# Reshaping a nanobody against a DUF4142 protein

The surface this nanobody covers is mostly helical, a mix of charged, polar and hydrophobic side chains with loop residues at its edges. It belongs to a DUF4142 domain-containing protein from Bacteroidota. All structures and binding outcomes here are computational estimates, and none has been measured.

Target sequence: MKKMFIATSVVALLAVACDKDDENKVNNTDRDFVKLASISNNAEMMAGQLATTKATSPLVKAFGSHMVLEHNLAQSDLKTRGSEAGIAVSDTVDAEHKALMTYLNSLSGYSFDTAYMNSQVKDHQKTINFFQMEISGGQHQRIKSYANEYLPHIQQHFTRADSIRKAL

Starting nanobody: DVQLQESGGGLVQAGGSLRLSCAASGSLLSMIVVGWWRQAPGKEREFVARILLGGIIILADSVKGRFTISIDSAENTLALQMNRLKPEDTAVYYCFARFVKEYWGQGTQVTVSS

A model of the two together, with the target as the first chain:
């Protein structure tokens, strides 16, 4: 005599306390991130373009060219998502990066290469940090997904910049 | 963990000035955001002023032209200079800092009498 076991399926209701309207809301973390990311993208394109003409090392020139390309694409995408979120995105840099550009432009030879790569390591570490800030504390899903999608690329930029810097 | 401690609150007449200070146990210049929030009785906590990485200053519309925010890097303190105070500025003022995590001070009372 085979006894048939009736398996009662318990449907676990996931109590997700997620307000669907919250995914489209913008908080101050999102606004700060978009501003910082836009400044970073523009600063990296400006400094990268300078490196393509002023760097002595072929590795530093190639790194600069790569920064121009990738941060241009990242900036274009940021503008699209900023528009979706109602956050203005402007193509400006802050006073700190303007001062860096003045300094880099005053250098020549391998002094340029060293200063540029040092600045790249420092700037990409800062960028990793505020991308992580958006991932953990942002509210708008399209802005958070930008941070998640581009963070691996920023980390690759950091690792490559550090490797080039140490080889100089 | 960063510890934040506010000072400089008190009672002031309308039109007067106060300077709030926030001492931090970790470097304020290494933070992504540092700033001031306030909470009036029966109201939600609201943004007042903040400084982003790179020195970018953002002020709430209600305090523009009256409040100034700054970091004293030598003392590692965040300051809020509050001028032309109004009774509507009466609140507990909180220092905050953010790296990946948020850090909050315990708050300091500002009371503006008419």
């Amino acid at each position: 005599m085979k006894k048939m076991f009736i398996a009662t399926s318990v449907v676990a209701l996931l109590a997700v306390a997620c307000d669907k309207d919250d995914e489209n809301k913008v908080n101050n973390t999102d606004r700060d991130f978009v501003k910082l990311a836009s400044i970073s993208n523009n600063a990296e394109m400006m400094a990268g373009q300078l490196a393509t003409t002023k760097a002595t090392s072929p590795l530093v020139k190639a790194f600069g060219s790569h920064m121009v390309l990738e941060h241009n694409l990242a900036q274009s995408d940021l503008k699209t998502r900023g528009s979706e979120a109602g956050i203005a995105v402007s193509d400006t840099v802050d006073a700190e990066h303007k001062a860096l550009m003045t300094y880099l432009n005053s250098l020549s030879g391998y002094s340029f290469d060293t200063a540029y790569m040092n600045s790249q390591v420092k700037d990409h570490q800062k960028t990793i940090n505020f991308f992580q800030m958006e991932i953990s504390g942002g509210q708008h899903q399209r802005i958070k997904s930008y941070a998640n999608e581009y963070l691996p690329h920023i980390q690759q930029h950091f690792t490559r910049a550090d490797s080039i810097r140490k080889a100089l | 963990d960063v510890q934040l401690q506010e000072s400089g609150g008190g009672l002031v007449q309308a039109g007067g000035s106060l300077r709030l200070s926030c001492a931090a146990s970790g470097s304020l210049l290494s933070m992504i955001v540092v700033g001031w929030w306030r909470q009036a009785p029966g109201k939600e906590r609201e943004f007042v002023a903040r400084i982003l990485l790179g020195g970018i200053i953002i002020l709430a519309d209600s305090v523009k032209g009256r409040f100034t925010i700054s970091i004293d890097s030598a003392e590692n303190t965040l300051a809020l200079q509050m001028n032309r105070l109004k009774p509507e500025d009466t609140a507990v003022y909180y220092c905050f800092a953010r790296f990946v995590k948020e850090y909050w001070g315990q708050g300091t009372q500002v009371t503006v009498s008419s």

Residues are numbered sequentially along each chain, not by an antibody scheme. At the start, the binder's CDR1 rests Ile32 against target Asn129, Phe130 and Met133. In CDR2, Arg50 meets target Asn28 and forms a salt bridge with Asp32, while Leu52, Leu53 and Ile56 lie against target Asp32, Lys35, Leu36 and Lys126. CDR3 contributes Arg98 and Phe99.

Every swap is made in the binder. Each mutant is built from and compared with the current lead, the best design so far.

## CDR3 beside target Thr29 and Met133

In simulations of the complex, the Arg98 to Gln mutant binds far more favorably than the starting design. Arginine hydrogen-bonds to target Thr29 and packs against Met133, whereas glutamine keeps only the packing. The contacts alone do not explain the gain, though a shorter, neutral, still polar side chain may be easier to accommodate here. This mutant becomes the current lead.

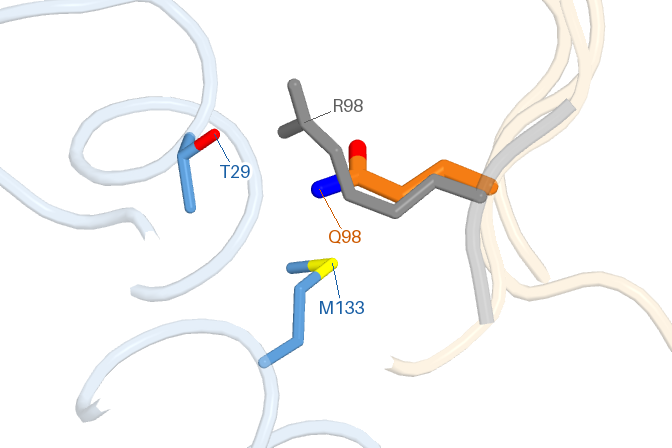
Arg98 to Gln beside target Thr29 and Met133, with the old side chain gray, the new one orange and target residues blue. Here and below, any dashes link polar atoms that lie close in one sampled model; the text follows the consensus of the predictions, so the two can differ.

Our calculations indicate that Gln98 to Arg with Phe99 to Met is roughly neutral toward complex formation. Arginine regains its hydrogen bond to target Thr29, and methionine replaces phenylalanine against target Asn129. The flexible methionine may offset the cost of arginine, but it is not tested on the lead alone. Neither swap is kept.

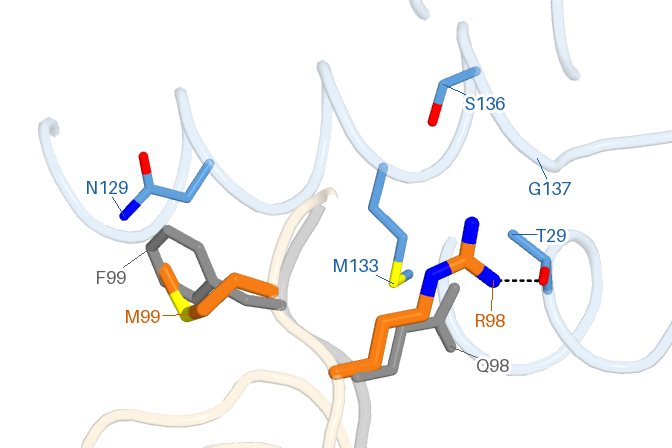
Gln98 to Arg and Phe99 to Met near target Thr29, Asn129 and Met133.

With Leu29 to Ser and Gln98 to Arg, predicted binding underperforms the current lead. Neither residue at binder position 29 holds a steady target contact. Arg98 hydrogen-bonds to target Ser136 and the Met133 backbone, and the binder's Val100 backbone also bonds to Ser136. Extra hydrogen bonds need not mean a better complex, since polar groups give up water to form them.

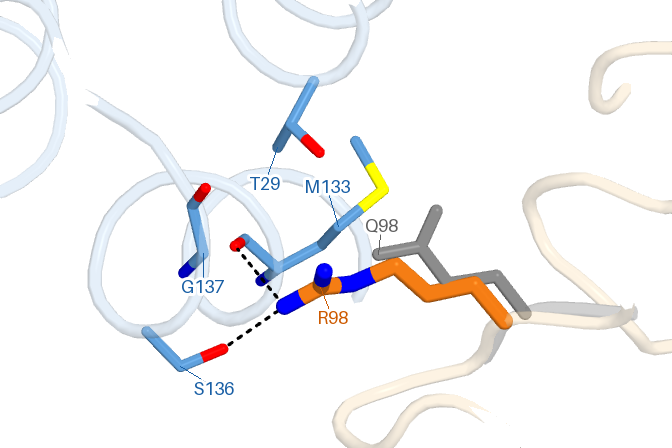
Gln98 to Arg among target Thr29, Met133, Ser136 and Gly137.

## Around target Asp32

The mutant combining Arg50 to Gln and Ile58 to Leu binds far less favorably than the current lead in simulations. Arg50 had paired with target Asp32 and packed against Asn28, while Ile58 only grazed target Asp32 and Lys35. The mutant has no dependable docked position. Losing the salt bridge is a plausible cause, although the leucine may share responsibility.

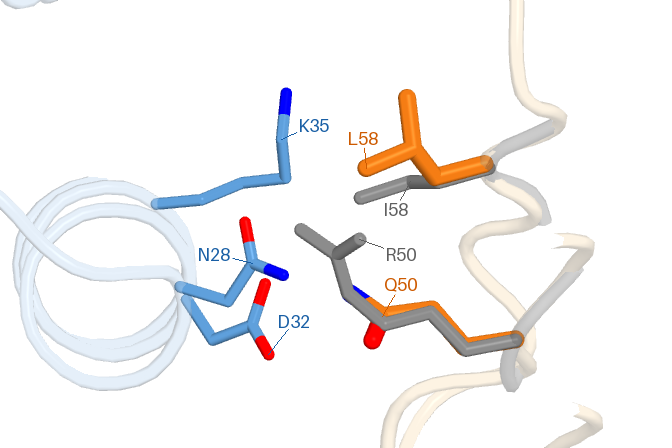
Arg50 to Gln and Ile58 to Leu, laid onto the earlier pose, with target Asn28, Asp32 and Lys35.

Calculations indicate that Ile58 to Pro strongly disfavors complex formation. Isoleucine's contact with target Asp32 and Lys35 is marginal, yet with proline the model cannot place the binder reliably. Proline restricts the backbone and lacks an amide hydrogen, so it may distort the strand that supports CDR2.

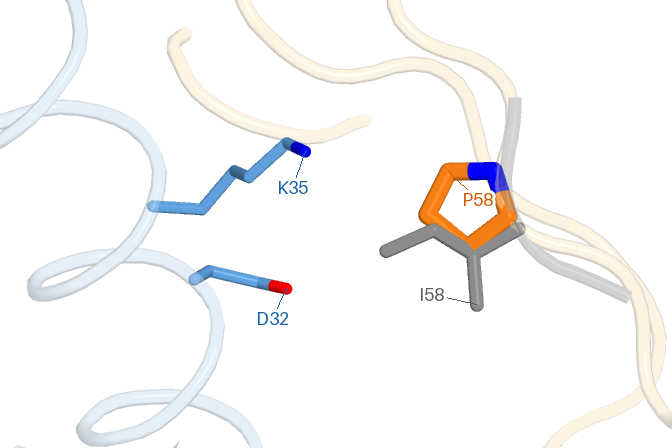
Ile58 to Pro near target Asp32 and Lys35.

Modelled binding of the Val33 to Ala, Gln98 to Thr mutant falls far below that of the current lead. Valine brushes target Asp32 and Met133, but alanine reaches only Asp32. Threonine still packs against Met133. Shortening both side chains may loosen the fit around that methionine, though their effects cannot be separated.

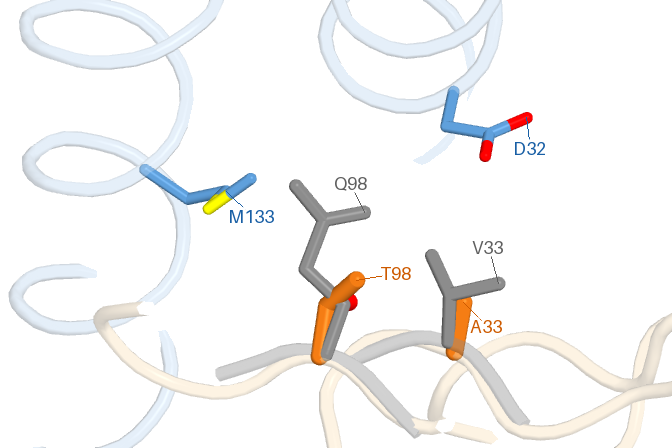
Val33 to Ala and Gln98 to Thr by target Asp32 and Met133, with the old binder laid onto the new pose.

In simulations, the Leu52 to Lys mutant binds much less favorably than the current lead. Leucine lies against target Asp32 and Leu36, and with lysine no convincing arrangement emerges. A positive charge near an aspartate can look attractive, but this spot also borders a leucine and probably suits a compact hydrophobic side chain.

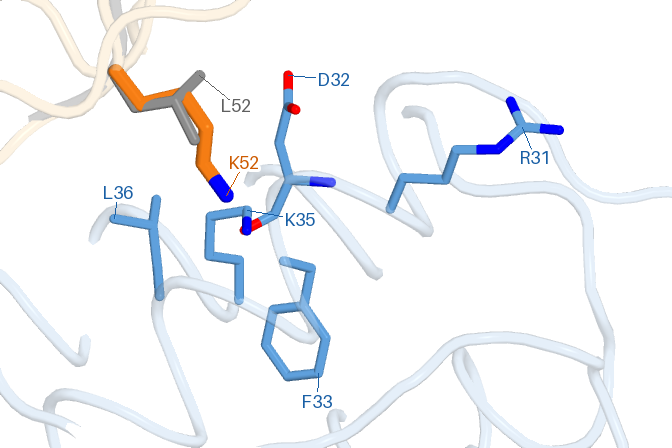
Leu52 to Lys, laid onto the earlier pose, near target Asp32, Lys35 and Leu36.

Arg50 to Ile together with Leu53 to Phe is calculated to work heavily against complex formation. Isoleucine cannot reproduce the salt bridge to target Asp32, and phenylalanine puts a rigid ring where leucine fitted against target Leu36 and Lys126. The binder's placement becomes uncertain, and either swap could be the cause.

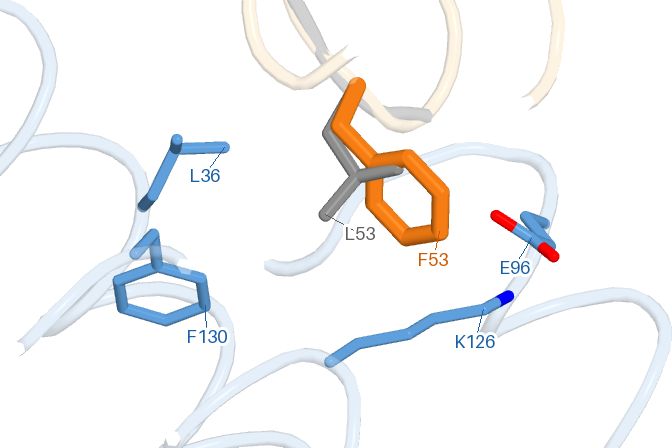
Leu53 to Phe, laid onto the earlier pose, among target Leu36, Glu96, Lys126 and Phe130.

## Target Asn129 and the flanking contacts

With Leu29 to Ser and Phe99 to Pro, predicted binding outperforms the current lead. Binder position 29 still has no steady contact. Proline gives up phenylalanine's packing against target Asn129, and the binder's Val100 takes it over. Proline may hold CDR3 in a useful shape, while serine may remove unneeded hydrophobic surface, but neither is isolated. Both swaps join Gln98 in the current lead.

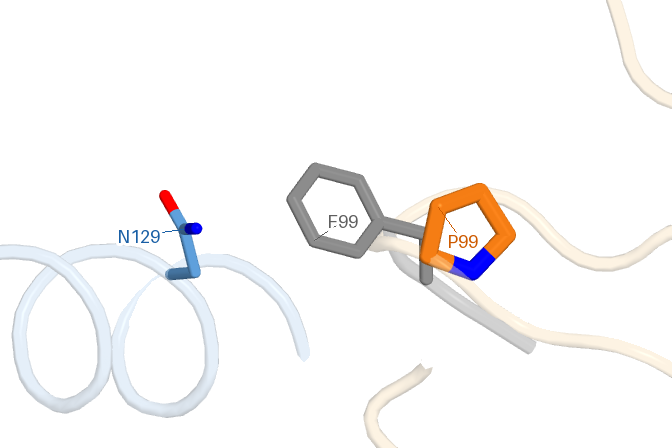
Phe99 to Pro beside target Asn129.

Simulations have the Gln98 to Met mutant binding far less favorably than the current lead. Both side chains pack against target Met133, so the contacts offer no explanation. Because they are similar in length, the result suggests that glutamine's polar amide matters as well as its reach.

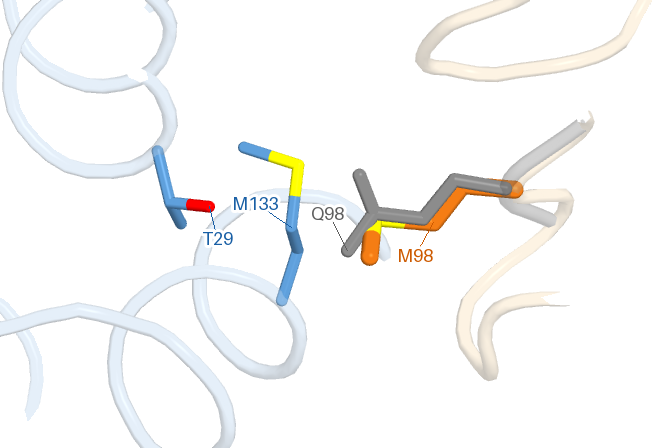
Gln98 to Met near target Thr29 and Met133.

Our calculations show Arg50 to Thr with Gly54 to His sharply disfavoring the complex. Threonine is short and uncharged where arginine engaged target Asn28 and Asp32. Histidine adds bulk where glycine skimmed target Asp94 and Glu96. No trustworthy pose is found, as with the other mutants lacking Arg50, although each carries a second swap.

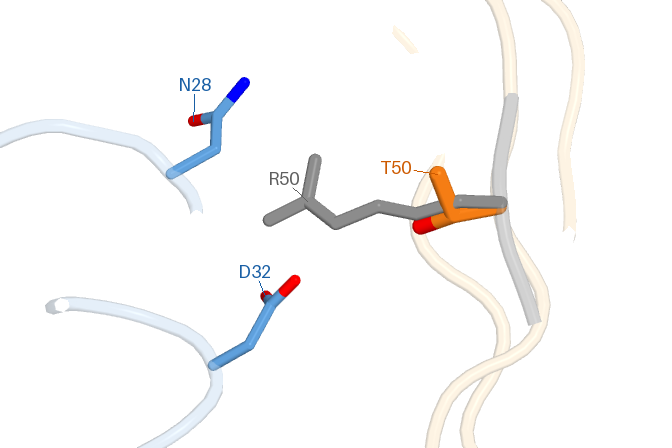
Arg50 to Thr, laid onto the earlier pose, beside target Asn28 and Asp32.

The predicted binding of the Leu52 to His, Val100 to Pro mutant trails the current lead by a wide margin. Leu52 had rested on target Asp32, and Val100 on target Asn129 and Gln132, but the mutant cannot be docked with confidence. A polar ring may suit position 52 poorly, and consecutive prolines may overconstrain CDR3.

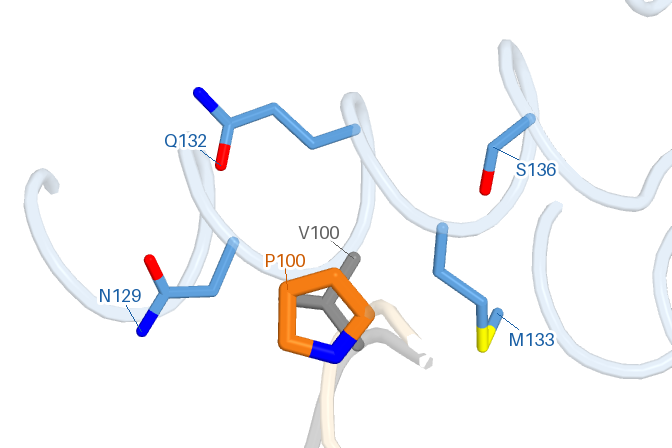
Val100 to Pro, laid onto the earlier pose, with target Asn129, Gln132, Met133 and Ser136.

In simulations, the Glu102 to Lys mutant binds about as favorably as the current lead. Glutamate only just reaches target Thr29, and lysine makes no lasting contact. This position probably lies too far toward the rim for a charge reversal to matter much. The lead stays unchanged.

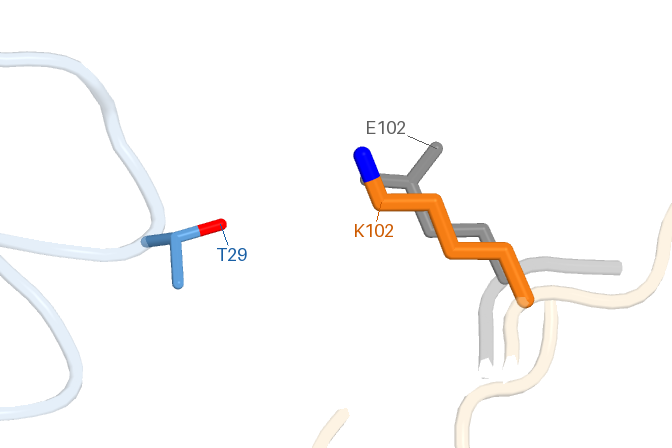
Glu102 to Lys near target Thr29.

## Along target Lys126 to Ser136

Calculations indicate that Leu53 to Arg with Gly54 to Ala greatly disfavors complex formation. Arginine still packs against target Lys126, but now brings like charges together. Alanine retains a faint contact with target Asp94, loses the one with Glu96, and has less backbone freedom than glycine. The binder shifts on the target, and either swap could contribute.

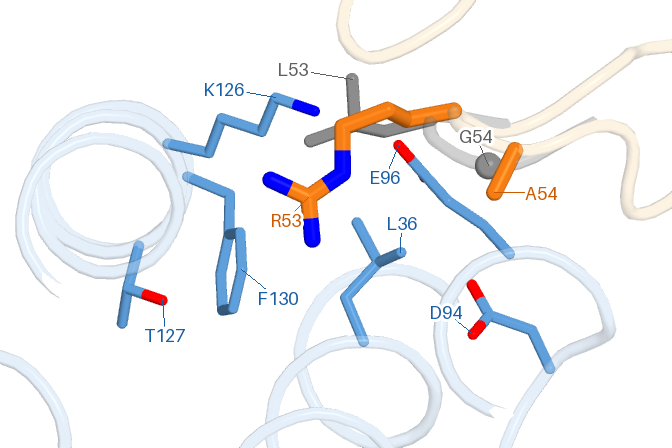
Leu53 to Arg and Gly54 to Ala near target Asp94, Glu96 and Lys126.

With Met31 to Phe and Gln98 to Ser, modelled binding underperforms the current lead. Binder position 31 has no steady target contact before or after. Serine hardly reaches target Met133, against which glutamine packed. That lost reach is a reasonable explanation, though an indirect effect of phenylalanine remains possible.

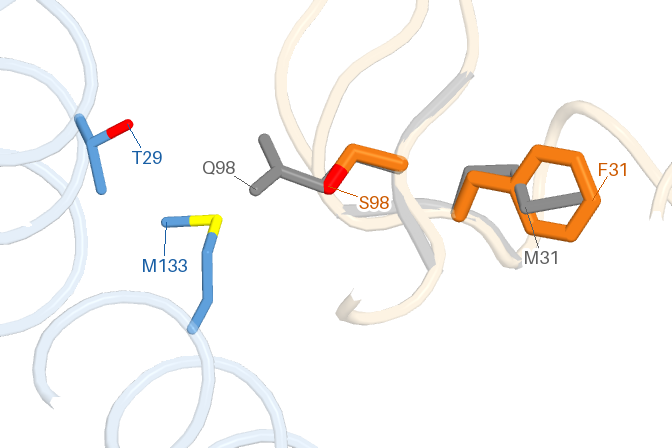
Met31 to Phe and Gln98 to Ser, with target Thr29 and Met133.

The mutant carrying Leu28 to Ile and Val100 to Phe binds far less favorably than the current lead in simulations. Binder position 28 stays out of steady contact. Phenylalanine keeps valine's packing on target Gln132, trades Asn129 for Met133, and bonds through its backbone to Ser136. These contacts do not explain the drop, although the large ring may displace CDR3.

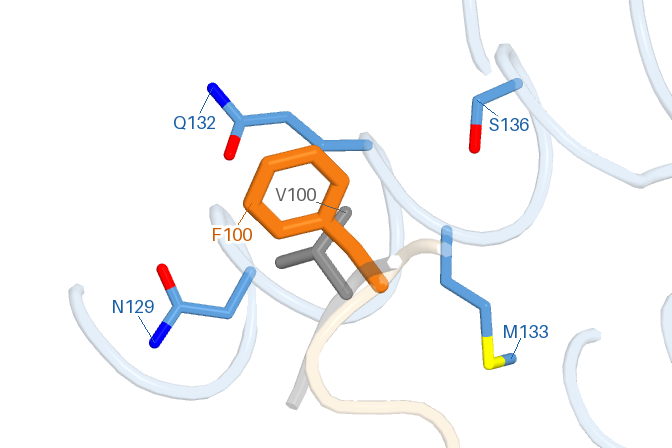
Val100 to Phe among target Asn129, Gln132, Met133 and Ser136.

Our calculations indicate that Ile32 to Asn with Glu102 to Lys favors complex formation. Asparagine keeps isoleucine's packing against target Phe130 and Met133 and hydrogen-bonds to the Asn129 backbone. Lys102 merely grazes target Asn27, Thr29 and Gly137. Elsewhere, the binder's Val33 settles against target Asp32, Leu52 reaches target Lys35, and Gln98 bonds to target Thr29, while Val100 leaves target Asn129.

Since Lys102 alone is about neutral on this same lead, asparagine is the likelier source of the gain, perhaps because it satisfies a backbone group that isoleucine can only cover. Both swaps enter the current lead.

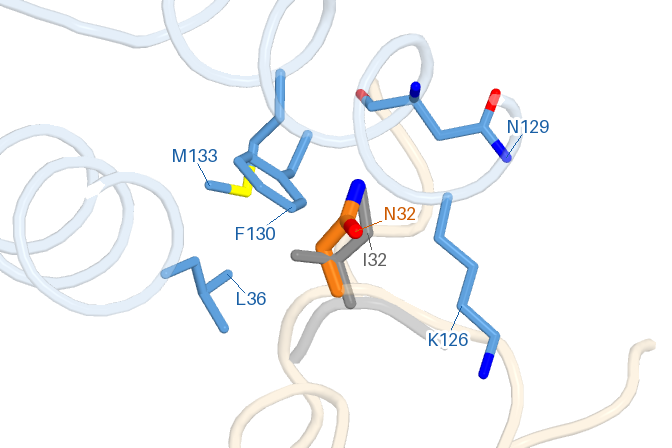
Ile32 to Asn near target Asn129, Phe130 and Met133.

Predicted binding of the Asn32 to Ile, Pro99 to Phe mutant falls short of the current lead. Both restored residues pack against target Asn129, which proline only brushed, but the hydrogen bond to its backbone disappears. The binder's Leu52 also loses target Lys35 and Leu36, and Gln98 loses its bond to target Thr29. Added hydrophobic bulk seems not to repay these losses, and Asn32 and Pro99 stay.

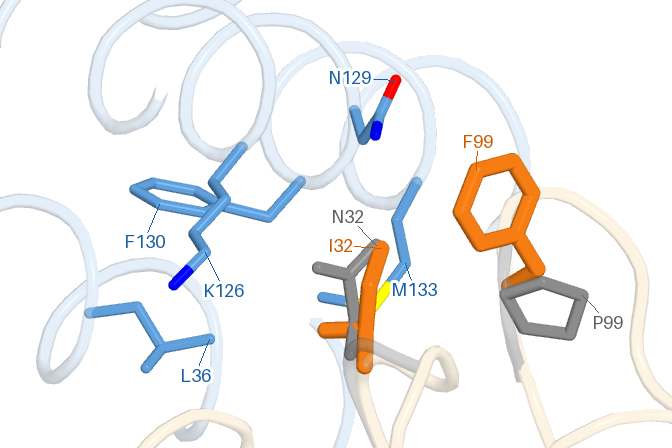
Asn32 to Ile and Pro99 to Phe near target Asn129, Phe130 and Met133.

## The whole interface

The best design carries Leu29 to Ser, Ile32 to Asn, Arg98 to Gln, Phe99 to Pro and Glu102 to Lys. It is predicted to bind far better than the starting nanobody, with a confidently modelled interface.

Final nanobody: DVQLQESGGGLVQAGGSLRLSCAASGSLSSMNVVGWWRQAPGKEREFVARILLGGIIILADSVKGRFTISIDSAENTLALQMNRLKPEDTAVYYCFAQPVKKYWGQGTQVTVSS

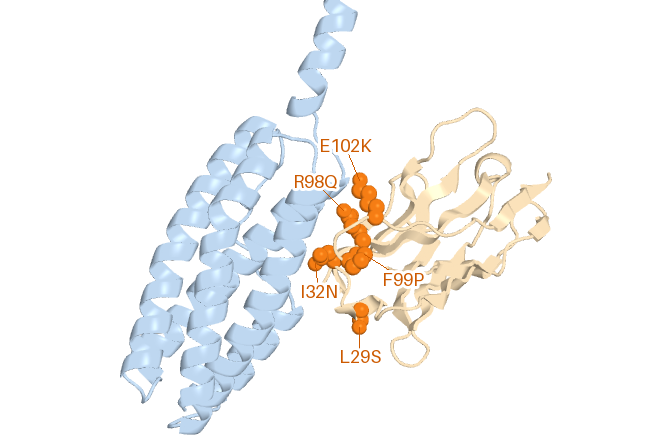
The final complex, with the target pale blue, the binder pale orange and side chains that differ from the start as orange spheres.

The predictions favor a binder that keeps its CDR2 contacts: positively charged Arg50 against target Asp32, aliphatic Leu52 against target Asp32, Lys35 and Leu36, and Leu53 and Ile56 along target Lys126 and Lys35. The evidence for Arg50 and Leu53 comes only from paired swaps, and Ile56 is never varied.

Around target Met133, they favor neutral amides that both pack and hydrogen-bond: Asn32 reaching the target's Asn129 backbone, and Gln98 reaching target Thr29. Compact valines at binder positions 33 and 100 rest on target Asp32 and Gln132. Ser29 and Pro99 help as a pair despite little direct contact, and the charge at position 102 appears to matter little.

The predictions argue against lysine at binder position 52, proline at 58, and methionine or arginine in place of Gln98. More tentatively, they discourage removing Arg50, shortening position 98, or adding bulk at 53, 54 and 100. On this surface, they reward polar groups of the right reach more than extra size or extra contacts.